The LTD domain of human Lamin-B2 presents a chemically mixed site, where acidic, polar and hydrophobic side chains lie close together on β-strands bordered by loops. A nanobody has to cover the greasy parts of this surface while compensating the polar groups for the water they lose. All effects on binding described here, like the structures themselves, come from computational prediction and not from experiment.

The target sequence is: FHLAQQASASGSVSIEEIDLEGKFVQLKNNSDKDQSLGNWRIKRQVLEGEEIAYKFTPKYILRAGQMVTVWAAGAGVAHSPPSTLVWKGQSSWGTGESFRTVLVNADGEEVAMRTVKK

The starting nanobody is: QVQLVESGGGLVQAGGSLRLSCAASRYTLSVANTAWFRRAPGKEREFVAAITAYRGKTYYADSVKGRFTISRDHAKNTVSLQMNSLRPEDTAVYYCAIRQRVRFSDSAEDYDYWGQGTRVTVSA

Computed backbone of the complex, before any changes:
Amino acid sequence: FHLAQQASASGSVSIEEIDLEGKFVQLKNNSDKDQSLGNWRIKRQVLEGEEIAYKFTPKYILRAGQMVTVWAAGAGVAHSPPSTLVWKGQSSWGTGESFRTVLVNADGEEVAMRTVKK
Amino acid sequence: QVQLVESGGGLVQAGGSLRLSCAASRYTLSVANTAWFRRAPGKEREFVAAITAYRGKTYYADSVKGRFTISRDHAKNTVSLQMNSLRPEDTAVYYCAIRQRVRFSDSAEDYDYWGQGTRVTVSA
Repeated sequence: FHLAQQASASGSVSIEEIDLEGKFVQLKNNSDKDQSLGNWRIKRQVLEGEEIAYKFTPKYILRAGQMVTVWAAGAGVAHSPPSTLVWKGQSSWGTGESFRTVLVNADGEEVAMRTVKK
Repeated sequence: QVQLVESGGGLVQAGGSLRLSCAASRYTLSVANTAWFRRAPGKEREFVAAITAYRGKTYYADSVKGRFTISRDHAKNTVSLQMNSLRPEDTAVYYCAIRQRVRFSDSAEDYDYWGQGTRVTVSA
């Protein structure tokens, strides 16, 4: 079993942790300033599968230095904003041999990514 | 911002017990991994015990297993460390810390927020 990950971020928010069983995606605000994620999206594509996208609510703010974990509904975790969000109606983030996760700002620009190859 | 305040330290004779408490403000402990670390004079911080986010799984250093119990009180937003059968080598400053990542870690470097510590002295 070999795991390779690549990650990048052009701004203050990174994709910090990804669950390999498709239960969650976690973001971190690496700066000392609060960051609005209103209408930002986390997009996920498992190799050759359809892309799925989670959209943050219009007023969501990720506080300086803090993390947010977006759980798939199938993980059985209770929704507890601001740190713990549940994507209702989406049972899994998906899993497979290779998958790509991207953070997209409100203007549609890709600002962070993380890829996994098992 | 996020504050952690430890309490319950003090002087106790060997074989005695103490209960440490960690109270958090502006952070909900049940959604984070919370751990106790300790530092004896001249030594590095060492892991003591942790309770994980959500499910509350517990982990203990071998040196305290069977003597110390970590627990969480959601209503009070506190994490406690019950320390029984204390020994002189348990003498240290005890720190409460939060790890925001979901995966457990027993490494101090992986913790994001720290309290100021509470001193425990165990006399022979």

Residues are numbered sequentially along each chain, without an antibody numbering scheme. Each variant is made from the working design, the best one up to that point.

## Position 108

A108->E is predicted to be tolerated, and the working design stays as it is. Neither side chain at this CDR3 position holds a contact with the target. Elsewhere, CDR1 gains some packing while CDR3 loses backbone hydrogen bonds, shifts with no obvious link to the new glutamate.

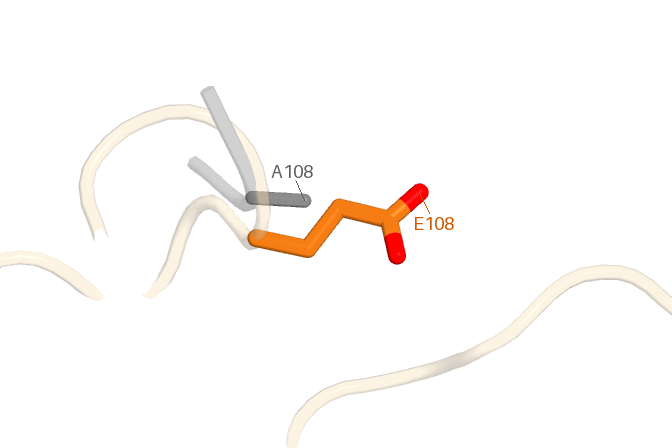
A108->E is shown with the old side chain in gray and the new in orange; target residues, blue in the close-ups, are too distant to appear here. Dashes in these pictures mark polar contacts in a single prediction; the text goes by what most predictions agree on, which may be fewer bonds.

## Positions 31 and 101

V31->T + R101->Y underperforms in silico. In CDR1, T31 turns a marginal contact into a hydrogen bond with target S83 and packing against T84. In CDR3, Y101 still reaches target E16 and M67 but cannot reproduce arginine's salt bridge to E16, and binder V102 and R103 lose their backbone hydrogen bonds to target E17. Removing a positive charge beside these glutamates is a plausible cause, though the substitutions are not tested separately.

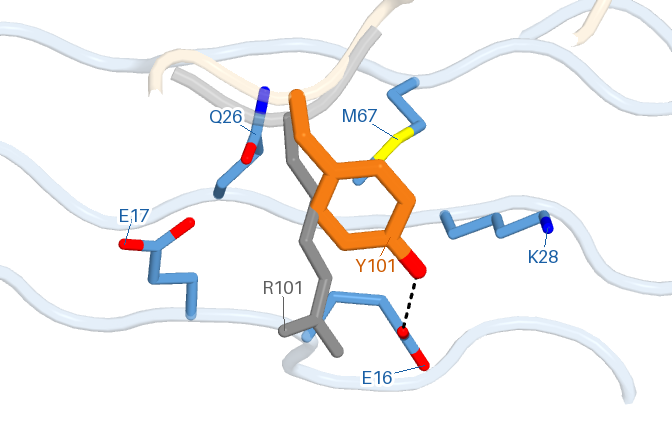
R101->Y is shown with target E16, E17, Q26, K28 and M67.

## Positions 100 and 101

Q100->M + R101->K gives a large predicted loss. Binder Q100 ordinarily hydrogen-bonds to the target backbone at G65 and M67, while R101 pairs with target E16. Methionine lacks the amide, and lysine keeps the charge without the broad guanidinium group. Either could matter, but the variant cannot be placed reliably, so its contacts offer no answer.

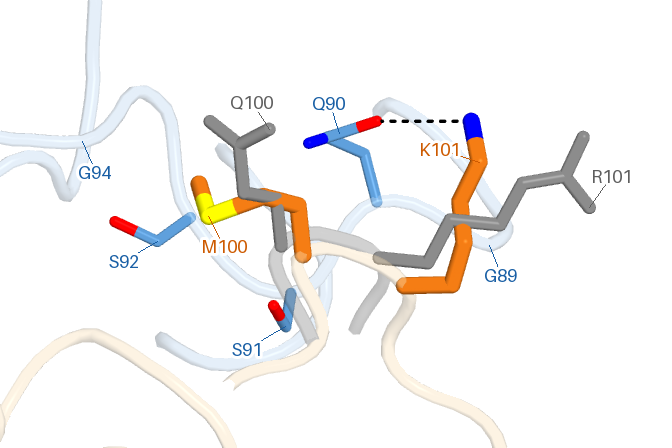
Q100->M + R101->K is shown near target G89, Q90, S91, S92 and G94, with the old binder superimposed on the new pose.

## Position 102

V102->I makes essentially no predicted difference, so valine stays. The valine lies against the target's aromatic F24 and W71, with its backbone hydrogen-bonded to E17. Isoleucine retains the E17 and F24 contacts but not the packing on W71. There appears to be room for an extra carbon, with no net reward.

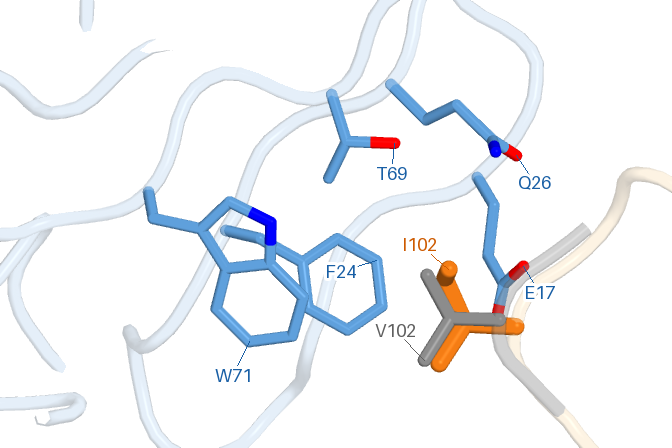
V102->I is shown among target E17, F24, Q26, T69 and W71.

## Position 103

R103->N is neutral in silico and is not carried forward. Asparagine preserves the backbone hydrogen bond to target E17 and adds side-chain bonding and packing there. Binder R101 gains a salt bridge to E17 but loses its bond to the E16 backbone. A positive charge at 103 thus seems dispensable, despite the acidic surroundings.

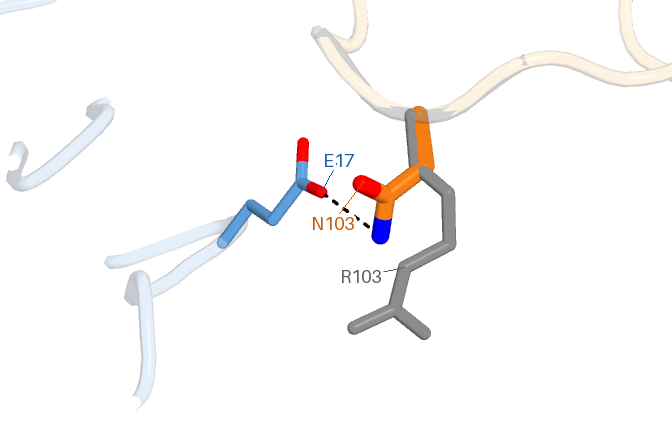
R103->N is shown beside target E17.

## Position 54

Y54->F is predicted to be severely damaging. This CDR2 tyrosine rests against target W71 and V77, and with phenylalanine the nanobody has no dependable docked position. Only the hydroxyl is removed, and the tyrosine's packing contacts do not explain why that costs so much.

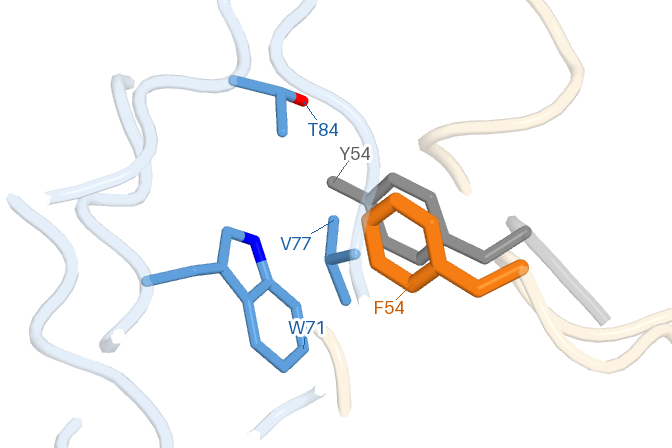
Y54->F is shown with target W71, V77 and T84.

## Positions 31 and 103

V31->S + R103->H brings a large predicted gain and becomes the working design. Where valine only grazes target S80, S83 and T84, serine hydrogen-bonds to T84. Histidine packs against and hydrogen-bonds to target E17, which arginine engages only through a backbone bond. Both plausibly suit their polar partners, but neither can take the credit alone, especially as similar contacts from N103 bring no gain.

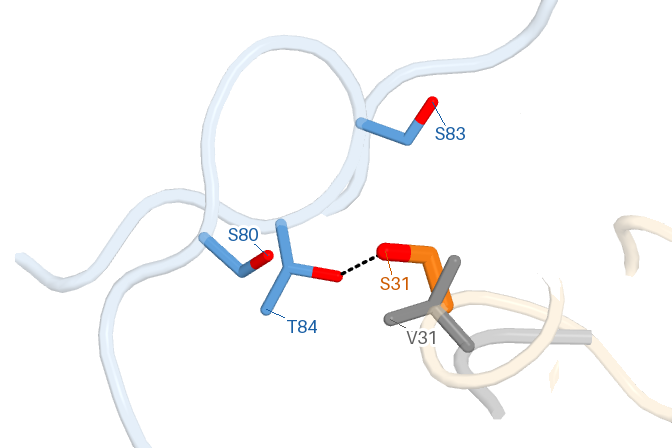
V31->S is shown with target S80, S83 and T84.

## Position 53

A53->Q is predicted to strengthen binding and is kept. Alanine at this CDR2 position has no lasting contact, whereas the longer glutamine just reaches target T69 and W71. It may help fill the edge of the interface, although such light contact is a thin explanation.

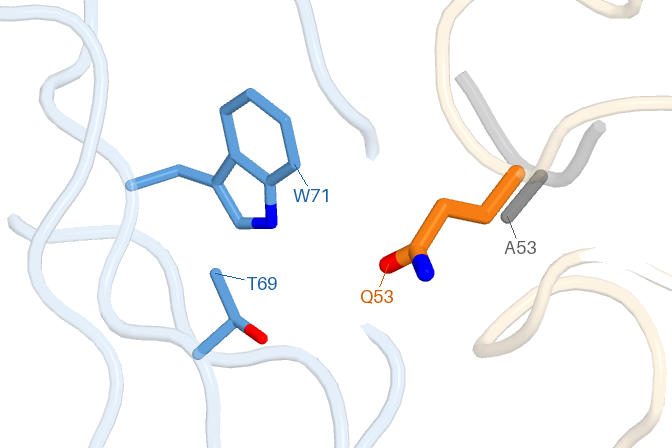
A53->Q is shown next to target T69 and W71.

## Position 100

Q100->N underperforms by a wide margin in silico. Glutamine lies along target Q66 and M67 and bonds to the backbone of that strand, while the asparagine variant has no trustworthy placement. The amide survives but sits one methylene closer to the main chain, which suggests that reach matters as well as chemistry.

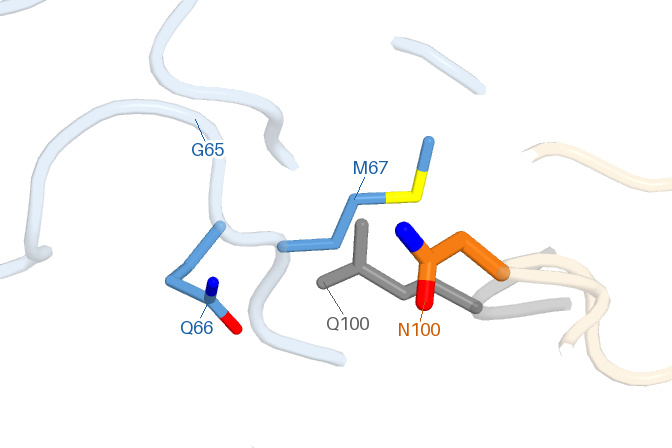
Q100->N is shown with target G65, Q66 and M67.

## Position 102 again

With V102->K comes a large predicted loss. Valine's packing against target F24 and W71 gives way to a complex too uncertain to interpret. Since isoleucine is tolerated, the likely problem is burying a long, charged side chain against aromatic rings.

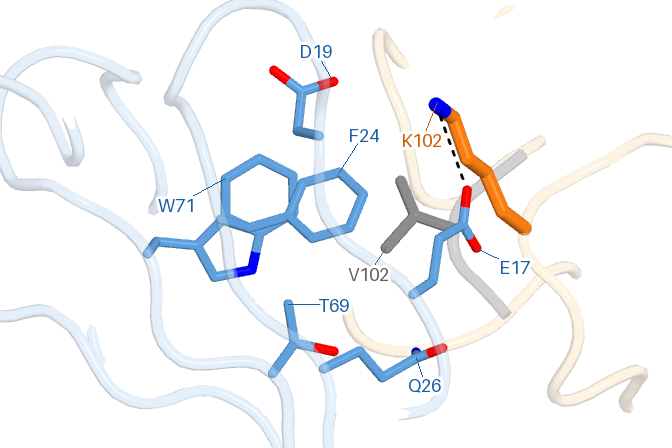
V102->K is shown among target E17, D19, F24, Q26, T69 and W71.

## Position 28

T28->I is predicted to be advantageous and joins the working design. Threonine in CDR1 brushes only target S80, while isoleucine extends that light contact to P81 and P82. A hydrophobic side chain may suit the nonpolar proline rings better. The gain comes even though binder R101 and Y113 lose hydrogen bonds to the target backbone, so the contacts explain it only partly.

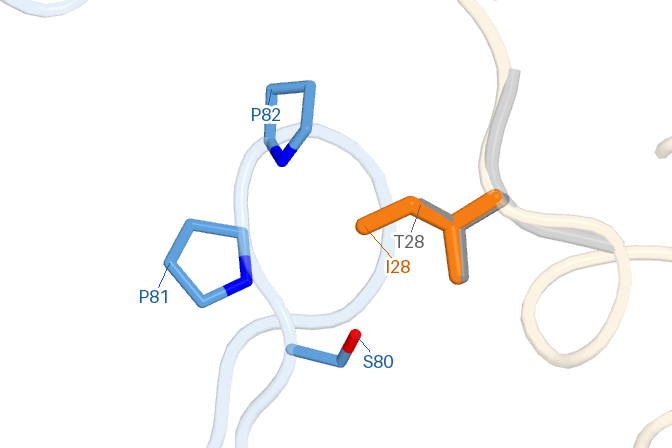
T28->I is shown beside target S80, P81 and P82.

## Positions 54 and 101

Y54->W + R101->H is predicted to weaken binding greatly. In the working design, Y54 packs against target K23, W71 and V77 and hydrogen-bonds to the A75 backbone, while R101 forms salt bridges with target E16 and E17. Tryptophan is bulkier and lacks the hydroxyl, and histidine is shorter and mostly uncharged. No reliable binding mode emerges, and the blame cannot be apportioned.

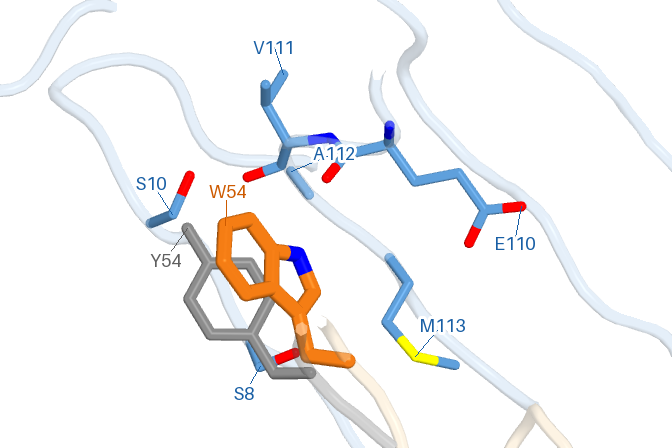
Y54->W is shown near target S8, S10, E110, V111, A112 and M113, with the old binder superimposed on the new pose.

## Position 100 again

Q100->L produces a predicted loss. Leucine keeps the main-chain hydrogen bond to target Q26 and the packing against Q66 and M67, but it cannot bond to the backbone of G65 and M67. Together with the asparagine result, this suggests that the position needs an amide at glutamine's length.

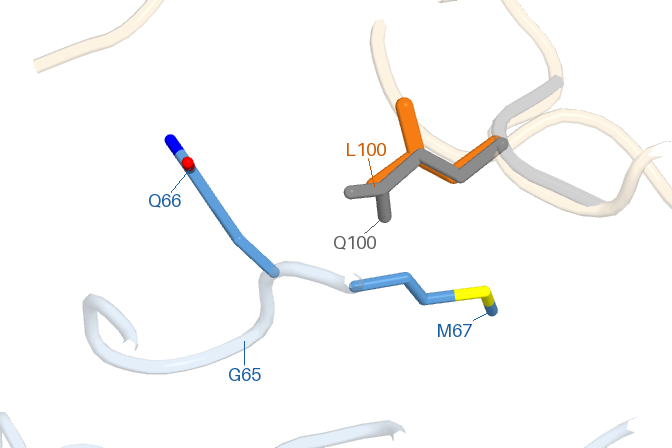
Q100->L is shown with target G65, Q66 and M67.

## Positions 30 and 113

S30->N + Y113->S is predicted to be very damaging. Binder S30 skims target S80, Y113 skims target A64, G65 and Q66, and neither replacement maintains a contact. Binder Q100 also loses its hold on G65 and Q66, and R101 its salt bridge to E16. The tyrosine may help brace CDR3, though an effect of N30 cannot be excluded.

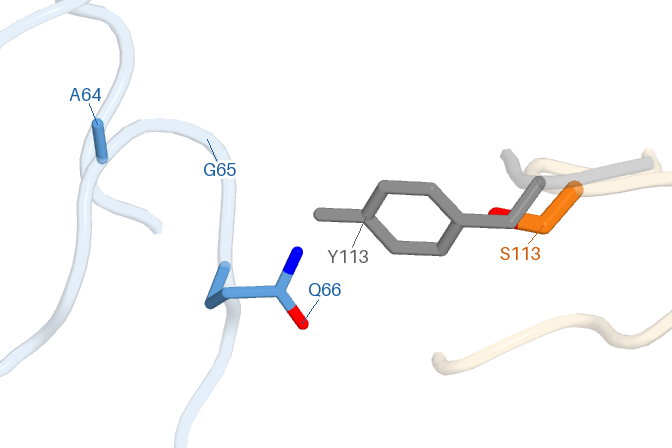
Y113->S is shown with target A64, G65 and Q66.

## Position 54 again

Y54->F, now made in the updated working design, again gives a large predicted loss. This time the ring stays against target K23, W71 and V77, but the hydrogen bond to the A75 backbone disappears. Both tests point to the hydroxyl. The A75 bond may be only part of the reason, since it is not evident in the starting design, where the substitution also does severe damage.

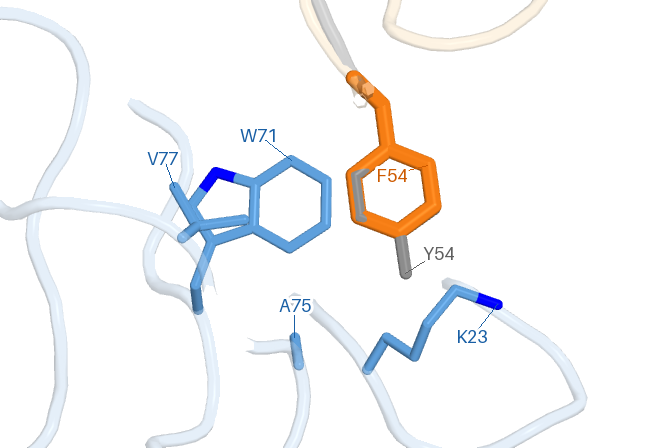
Y54->F is shown with target K23, W71, A75 and V77.

## The resulting design

The best design carries T28->I + V31->S + A53->Q + R103->H. It far outperforms the starting nanobody in silico, and its interface is predicted with confidence.

Its sequence is: QVQLVESGGGLVQAGGSLRLSCAASRYILSSANTAWFRRAPGKEREFVAAITQYRGKTYYADSVKGRFTISRDHAKNTVSLQMNSLRPEDTAVYYCAIRQRVHFSDSAEDYDYWGQGTRVTVSA

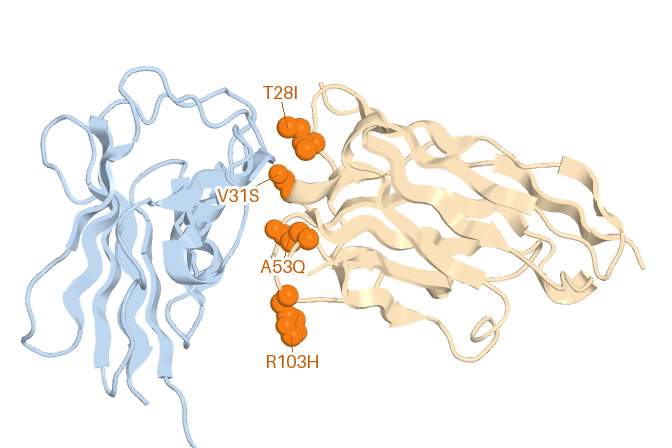
The whole final complex is shown with the target in pale blue, the binder in pale orange and the side chains that differ from the start as orange spheres.

## What this target wants

The predictions favor an interface carried by binder positions 100 to 103 in CDR3 and Y54 in CDR2. Position 100 wants glutamine, to reach the target backbone at G65 and M67. Position 102 wants a branched hydrophobic residue, valine or isoleucine, against target F24. Arginine suits position 101 beside target E16 and E17, although its replacements are only tested alongside other substitutions. Position 54 wants tyrosine, with its ring against target W71 and V77 and its hydroxyl intact.

The predicted gains come from around these anchors: isoleucine at 28 near the target's prolines, glutamine at 53 near target T69 and W71, and the pairing of serine at 31 with histidine at 103, facing target T84 and E17 respectively. The predictions argue against shortening Q100 or removing its amide, putting lysine at 102, or stripping the hydroxyl from Y54. They also suggest caution with binder S30 and Y113, whose joint replacement is costly however slight their contacts look.